# Designing an antibody against a Rokubacteria cupin

The starting design is an antibody Fv whose heavy chain (HC) and light chain (LC) sit against strands and adjoining loops of a cupin type-2 domain-containing protein from unclassified Candidatus Rokubacteria. Every structure and binding outcome here is a computed prediction, not a measurement.

Target, possibly one domain of the protein: MKGVDIKVMSTIELAPDMPGHQLRIRTITFEPGGKVGVHSHKDRPAFAYIREGMLTELRDGGYVKQYKPGDVLTESRDVTHSAENRGKSKLVIVGVDVIKKP

Starting design: VH: EVQLVESGGGLVQPGGSLRLSCAASGFTISNKAMSWVRQAPGKGLEWVSLIQKDGNTVYADSVKGRFIISRDNSKNTLYLQMNSLRAEDTAVYYCARLKLPFYFDVWGQGTTVTVSS VL: DIQLTQSPSFLSASVGDRVTITCRASQGGGGDVAWYQQKPGKAPKLLIYGDDKLASGVPSRFSGSGSGTEFKLTISSLQPEDFATYYCQQFDERPRVTFGQGTRLEIK

A model of the two together, with the target as the first chain:
């Protein structure tokens, strides 16, 4: 990841229903030109809410989408994508995901 | 094992039509974005067209309205229908597979189109 | 539309030399840059994707760098098989594809 800062805000244990898993909420901040490389959500379903700035998403299949404040990315298990801040100002995202505990 | 093989090139008169084919093996073409890229003799690479996974198409301005990119998923084959051909369309035509974060990881060997009287 | 300008357009160098090719985008916000090598009569071959990631099977003497509007391909020690034409490539948001005009690298 280039030009990206991640802050874990909180987690919820999902035991006993989903042992070994957590629901996690993070703030993800992209400087101008910041990038998160190609990754899959197959094992980590998520939502990303755009709080500030504009996100450019590249999805498998040749798709480019731009998201503005108030928009939500739905990152279901079939999503493989990358994310970029192509703008000149800071991009701030609130991400919620289900993760397997380290 | 992933391969792209172009065919259908040849000599054609200005104003004529030609259809290029690109047979894919080692992957399922309907799951990918695919592109045509051409190279005129002694010149650089010029992007021609792209088809997205959902079937939406994008064209370079130089070919828009004359060329049609398409695919037949049952034959695992990409096509380029070229109409109203001009001398400046003379080139080697490559098909290529698009991968994230948007680069062409697999190219065919190309097929030559010559548009001349 | 984004235009990609490579410099130099032509370069003569010796085996063992370190070579750098620059790709400049006419505006920012164009996304990641990929680099391709092409030998006469052959299809282009991917070298670098995502600005700086080495493609599978490509020798480690190749590297990519850059951000914003300026991107570079570096060959740390030229080998005889590296004499070829090199292209940079970028996507925009529509998505439209642009290639640089090419840099021809020849034996001195």
């Amino acid at each position: 990841m280039k030009g990206v800062d991640i802050k874990v805000m909180s987690t919820i244990e999902l035991a006993p229903d989903m042992p070994g898993h957590q629901l996690r909420i993070r703030t993800i901040t992209f400087e101008p030109g910041g990038k998160v490389g190609v990754h899959s959500h197959k094992d980590r379903p998520a939502f990303a809410y755009i709080r500030e700035g504009m996100l450019t998403e590249l999805r498998d299949g040749g798709y480019v989408k731009q998201y503005k404040p108030g928009d939500v990315l739905t990152e279901s298990r079939d999503v493989t994508h990358s994310a970029e801040n192509r703008g000149k100002s800071k991009l701030v995202i609130v991400g919620v995901d289900v993760i397997k505990k380290p | 094992e992933v391969q792209l093989v172009e065919s259908g090139g040849g000599l054609v008169q200005p104003g004529g039509s030609l259809r290029l084919s690109c047979a894919a093996s080692g992957f399922t073409i309907s799951n990918k974005a695919m592109s045509w890229v051409r190279q005129a003799p002694g010149k650089g690479l010029e992007w021609v067209s792209l088809i997205q996974k959902d079937g939406n198409t994008v064209y370079a301005d130089s070919v828009k309205g004359r060329f049609i990119i398409s695919r037949d998923n049952s034959k695992n084959t990409l096509y380029l229908q070229m109409n109203s051909l001009r001398a400046e369309d003379t080139a080697v035509y490559y098909c290529a597979r698009l991968k994230l974060p948007f680069y062409f990881d697999v190219w065919g060997q190309g097929t030559t189109v010559t548009v001349s009287s | 539309d984004i235009q990609l300008t490579q410099s130099p357009s032509f370069l003569s160098a010796s085996v063992g030399d370190r070579v750098t090719i620059t790709c400049r985008a006419s505006q920012g916000g164009g996304g990641d840059v990929a680099w391709y090598q092409q030998k006469p009569g052959k299809a282009p071959k991917l070298l670098i994707y995502g600005d700086d990631k080495l493609a599978s099977g490509v020798p480690s003497r190749f590297s990519g760098s850059g951000s914003g509007t300026e991107f570079k391909l570096t060959i740390s020690s030229l080998q005889p098989e590296d004499f070829a034409t090199y292209y940079c490539q970028q996507f925009d948001e529509r998505p439209r594809v642009t290639f640089g005009q090419g840099t021809r690298l020849e034996i001195k």

Numbering is sequential along each chain. Antibody residues carry HC or LC; all others belong to the target.

HC Q52, K53 and D54 in CDR-H2 hydrogen-bond along G61 to Y63. In CDR-H3, HC L100, P101 and F102 cover a largely nonpolar patch including V38, L58 and V64. LC D32 and D51 form salt bridges with K35, and LC D52 with K2. Each mutant is compared with the working design, the best so far.

## CDR-H3 and the light-chain loops

What happens with HC L100Y in CDR-H3 and LC D52W in CDR-L2?

Result: The mutant is predicted to bind worse, and cannot be placed reliably. The leucine lay against V38, L58, R59, T80 and H81, and the aspartate paired with K2. Crowding or the lost charge could be responsible.

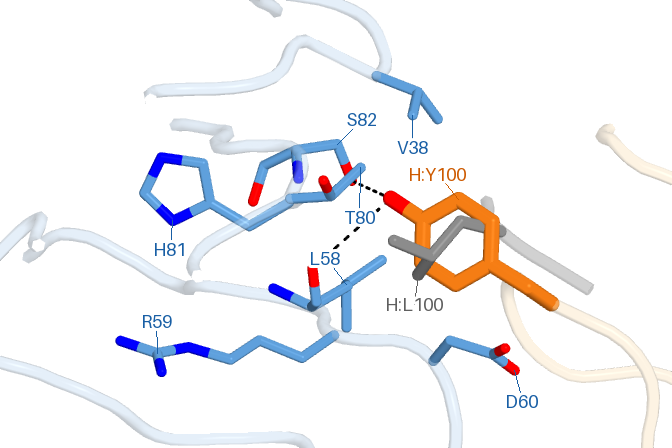
HC L100Y near V38, L58 and H81, with the old side chain gray, the new orange and target residues blue. Each close-up shows one of several predicted models, with close polar atoms joined by dashes; only those that persist from model to model count as bonds in the text.

How does LC P95V in CDR-L3 fare?

Result: Predicted binding is about the same. Valine touches V64 as proline did, so either small nonpolar residue seems adequate.

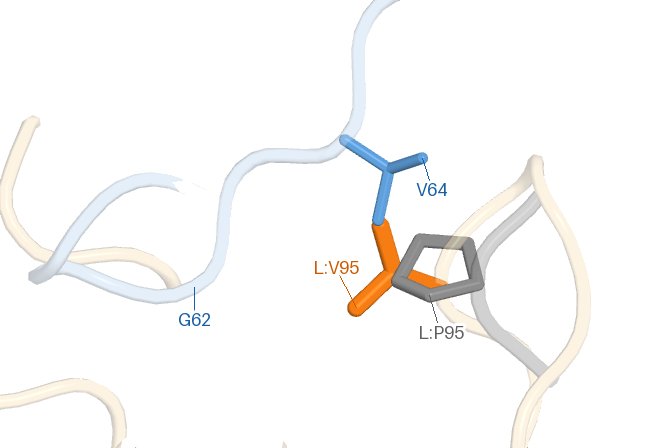
LC P95V near G62 and V64.

What do LC G29Y and G31D do in CDR-L1?

Result: This mutant is predicted to bind better and becomes the working design. The glycines only grazed R86 and, for LC G31, E84. Now the tyrosine rests on R86, the aspartate makes a backbone hydrogen bond to K35, and LC D32 gains a salt bridge with R86. Filling out this loop probably helps, though the replacements share the credit.

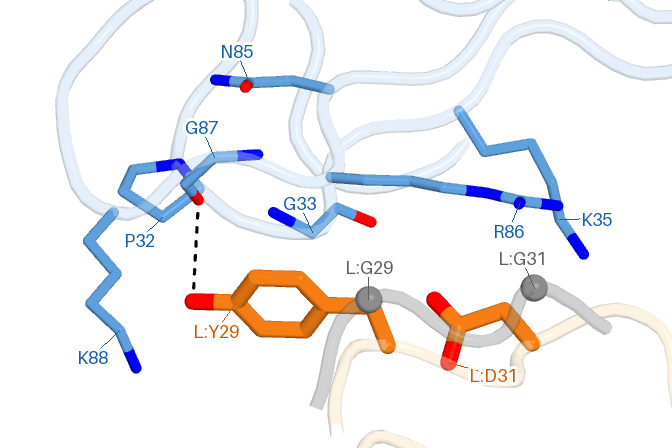
LC G29Y and G31D near K35 and R86.

What follows from HC P101I in CDR-H3 with LC E93D in CDR-L3?

Result: The pair is predicted to bind much worse, with no dependable binding geometry. The proline touched V38 and the glutamate Q66. Losing proline's rigidity or glutamate's reach might matter.

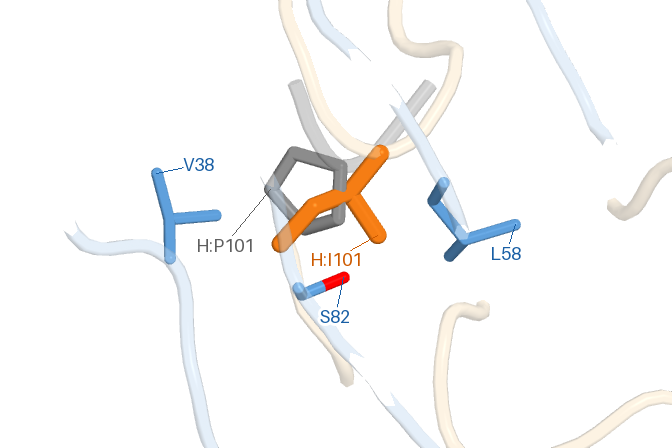
HC P101I near V38 and L58.

What about LC E93I alone?

Result: Predicted binding hardly changes, so the glutamate stays. Isoleucine keeps the Q66 contact and adds V64, suggesting that charge is unnecessary here.

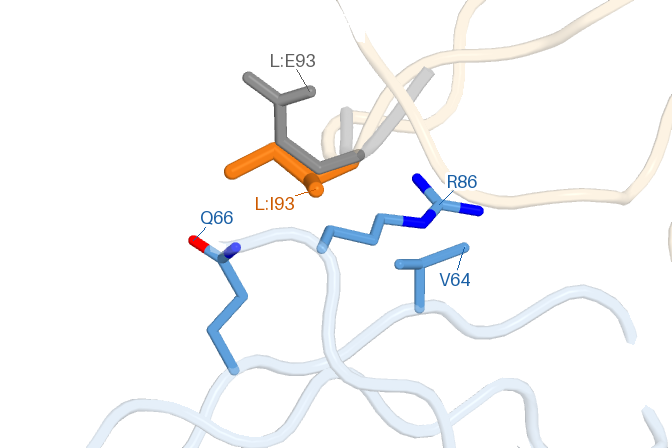
LC E93I near V64 and Q66.

## CDR-L1 and its neighbours

How do the CDR-L1 replacements LC Y29W and D31F compare?

Result: They are predicted to bind better, and both are carried forward. Tryptophan stays on R86. Phenylalanine trades the aspartate's backbone hydrogen bond for contact with G33, K35, E84, N85 and R86. LC F91 gains a backbone hydrogen bond to R86, while LC D32 loses its bridge there. The rings plausibly suit the long hydrocarbon stems of lysine and arginine.

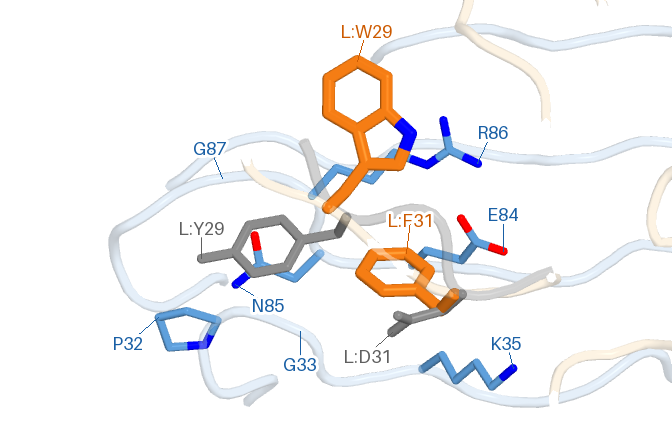
LC Y29W and D31F near G33, K35 and R86.

What comes of LC D32L in CDR-L1 with LC E93D?

Result: This combination is predicted to bind much worse. Leucine removes an acid close to E84, but reduces the K35 salt bridge to simple contact. The shortened LC D93 only brushes V64 and Q66, and LC F31 slips off G33 and K35. The lost bridge is a suspect, but LC E93D has now appeared in two poor mutants.

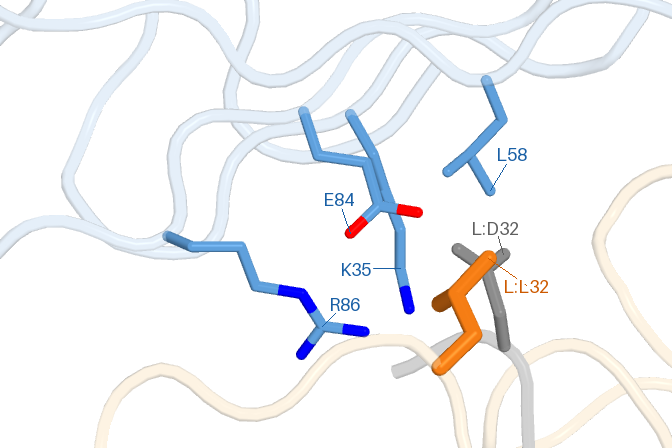
LC D32L near K35 and E84.

What is the effect of HC D54K in CDR-H2 and LC F91Y in CDR-L3?

Result: The mutant is predicted to bind about equally well and is set aside. Lysine keeps the backbone hydrogen bond to Y63, which needs no particular side chain, but loses the aspartate's additional bond. Tyrosine, like phenylalanine, touches L58 and V64 and hydrogen-bonds to R86.

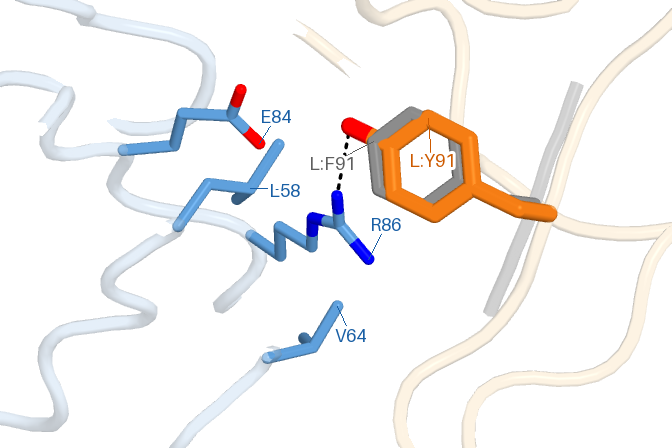
LC F91Y near L58, V64 and R86.

How does the design respond to HC F102T in CDR-H3 with LC D32Y?

Result: It is predicted to bind much worse, and its placement becomes uncertain. Threonine is probably too small to cover L58, G62, Y63 and V64 as phenylalanine did, and tyrosine cannot replace the salt bridge to K35.

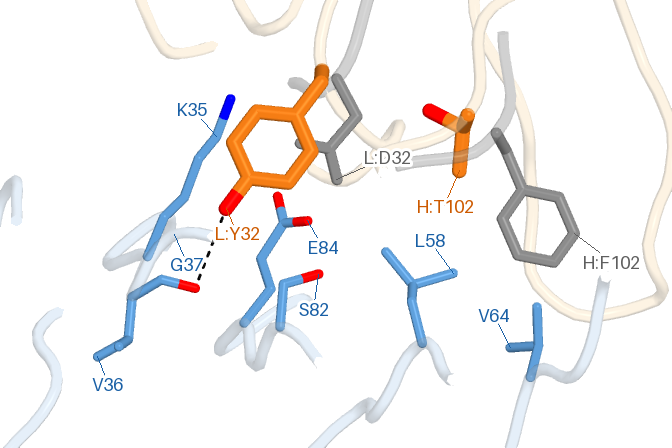
HC F102T and LC D32Y near K35, L58 and V64.

## CDR-L3 and the lysine-facing loops

What does LC V97S do in CDR-L3?

Result: The serine mutant is predicted to bind better and becomes the working design. Neither residue touches the target consistently. LC D51 gains a salt bridge with K2, while HC D54's additional Y63 bond and contacts from HC L100 to D60 and LC F91 to L58 disappear. These shifts do not clearly explain the gain.

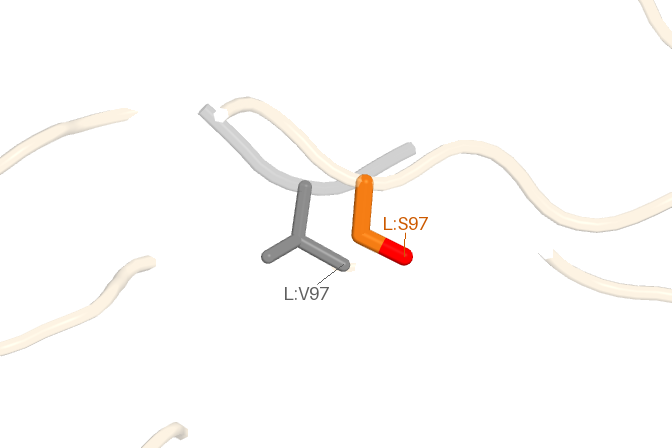
LC V97S, with no target residue close enough to draw.

How does LC W29I in CDR-L1 turn out?

Result: It is predicted to bind worse. Tryptophan lay across P32, G33 and R86 and hydrogen-bonded to the G87 backbone. Isoleucine offers only a backbone bond to R86, and LC F31 moves from G33, K35 and N85 toward T56 and L58. The large ring apparently holds the loop in place.

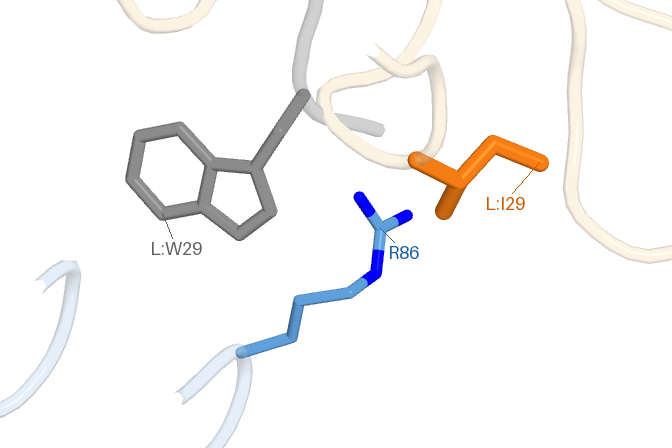
LC W29I near R86, with the old binder laid onto the new pose.

What if HC F102T is paired with LC F31D?

Result: The mutant is predicted to bind much worse, without a trustworthy pose. It removes rings from both the L58–V64 patch and the surface between K35 and R86. Both mutants with HC F102T fare badly, though neither isolates it.

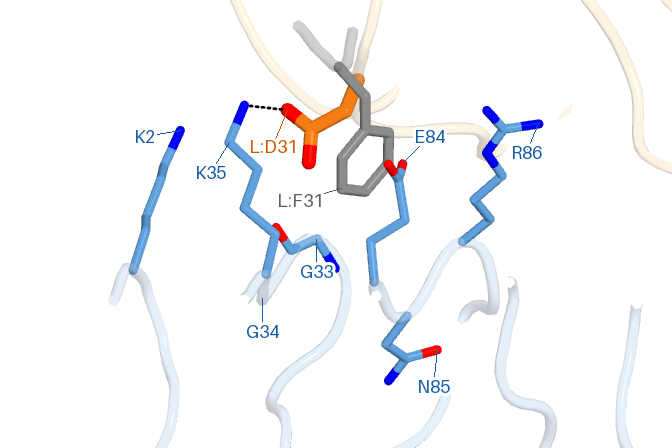
LC F31D near K35, E84 and R86.

What happens with LC D52G alone, in CDR-L2?

Result: This replacement is predicted to bind much worse. Glycine has no lasting target contact, and K2 loses its salt bridges to both LC D52 and D51. LC F31 also leaves E84, and LC F91 loses its R86 hydrogen bond. The aspartate appears to anchor more than its own contact.

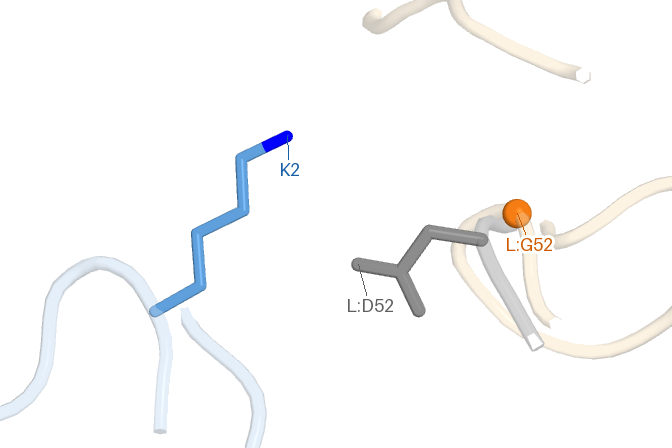
LC D52G near K2.

## CDR-H3 and the light-chain acids

How do HC P101Y and LC E93V fare together?

Result: They are predicted to bind worse. Tyrosine keeps proline's V38 contact and adds a hydrogen bond to its backbone, while valine touches V64 as well as Q66. Salt bridges form from HC K32 to D60 and LC D32 to R86, but LC D51 loses K2 and HC L100 leaves T80. Since the similar LC E93I was neutral, the proline's loss is the likelier cause.

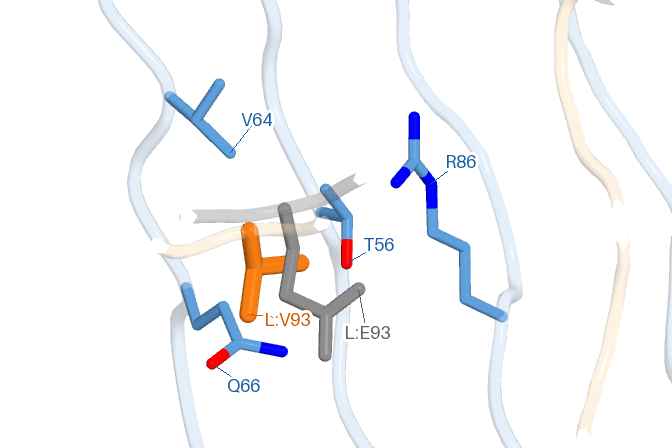
LC E93V near V64 and Q66.

What do HC L100I and F102Y do in CDR-H3?

Result: Though chemically conservative, they are predicted to bind much worse, and no reliable complex emerges. Both original residues met L58. Earlier branching or an added hydroxyl may fit this patch poorly.

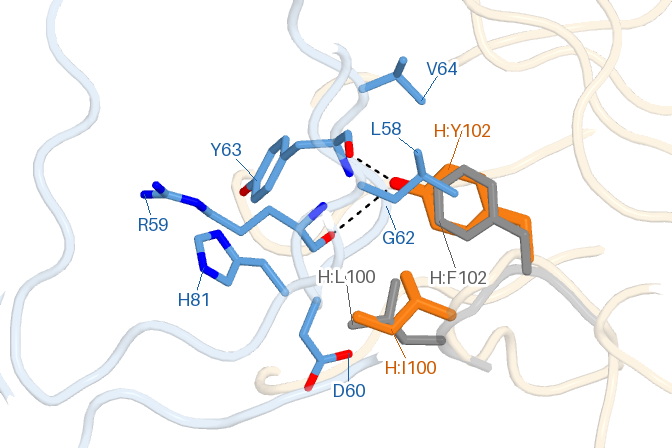
HC L100I and F102Y near L58, Y63 and V64.

What follows from HC L98R in CDR-H3 with LC D32N?

Result: The mutant is predicted to bind much worse. The leucine skimmed G62, while arginine finds no stable partner. Asparagine hydrogen-bonds to K35 and E84 but gives up the salt bridge. Either the missing negative charge or the added positive one could be costly.

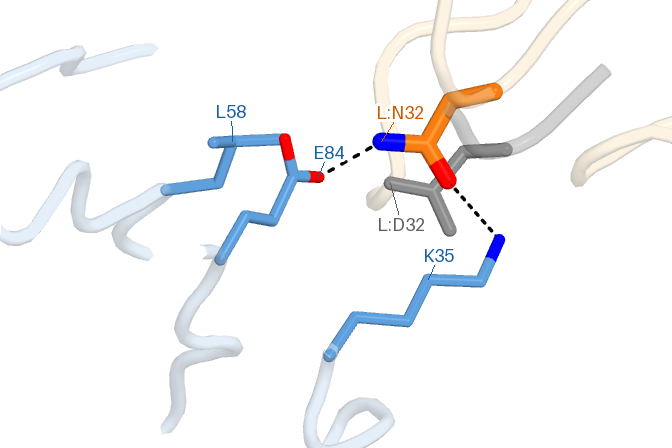
LC D32N near K35 and E84.

## What the target wants

The best design overall carries LC G29W, G31F and V97S. It is predicted to bind much better than the start, with a confidently modelled interface.

Final design: VH: EVQLVESGGGLVQPGGSLRLSCAASGFTISNKAMSWVRQAPGKGLEWVSLIQKDGNTVYADSVKGRFIISRDNSKNTLYLQMNSLRAEDTAVYYCARLKLPFYFDVWGQGTTVTVSS VL: DIQLTQSPSFLSASVGDRVTITCRASQGWGFDVAWYQQKPGKAPKLLIYGDDKLASGVPSRFSGSGSGTEFKLTISSLQPEDFATYYCQQFDERPRSTFGQGTRLEIK

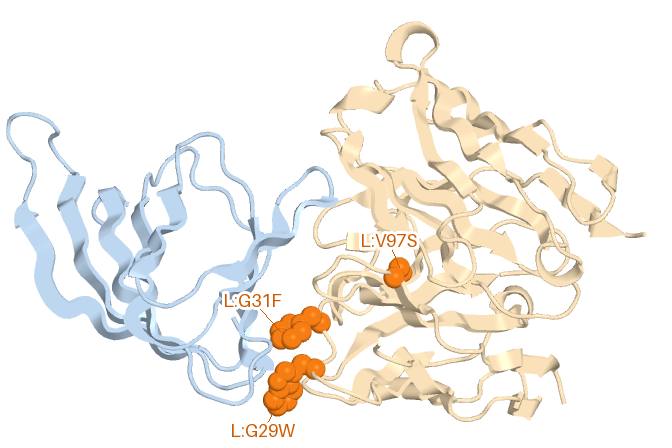
The final complex, with the target pale blue, the binder pale orange and side chains that differ from the start as orange spheres.

The predictions favor aromatic rings at LC 29 and 31, tryptophan and phenylalanine, covering the surface around G33, K35 and R86. They favor aspartates facing the lysines: LC D52 at K2, LC D32 at K35 and LC D51 at both. The evidence is most direct for LC D52, since LC D32 never changes alone and LC D51 is untested. Serine is preferred to valine at LC 97, for unclear reasons.

The V38, L58 and V64 patch appears to want the nonpolar shapes of HC L100, P101 and F102; every mutant altering them is predicted to bind worse, though always with a second replacement. CDR-H2 holds G61 to Y63 largely through backbone hydrogen bonds. HC 54 and LC 91, 93 and 95 tolerate some variation without predicted gain.

The predictions argue against shrinking the CDR-L1 rings, neutralizing the lysine-facing aspartates, reshaping CDR-H3 and, less certainly, shortening LC E93 to aspartate.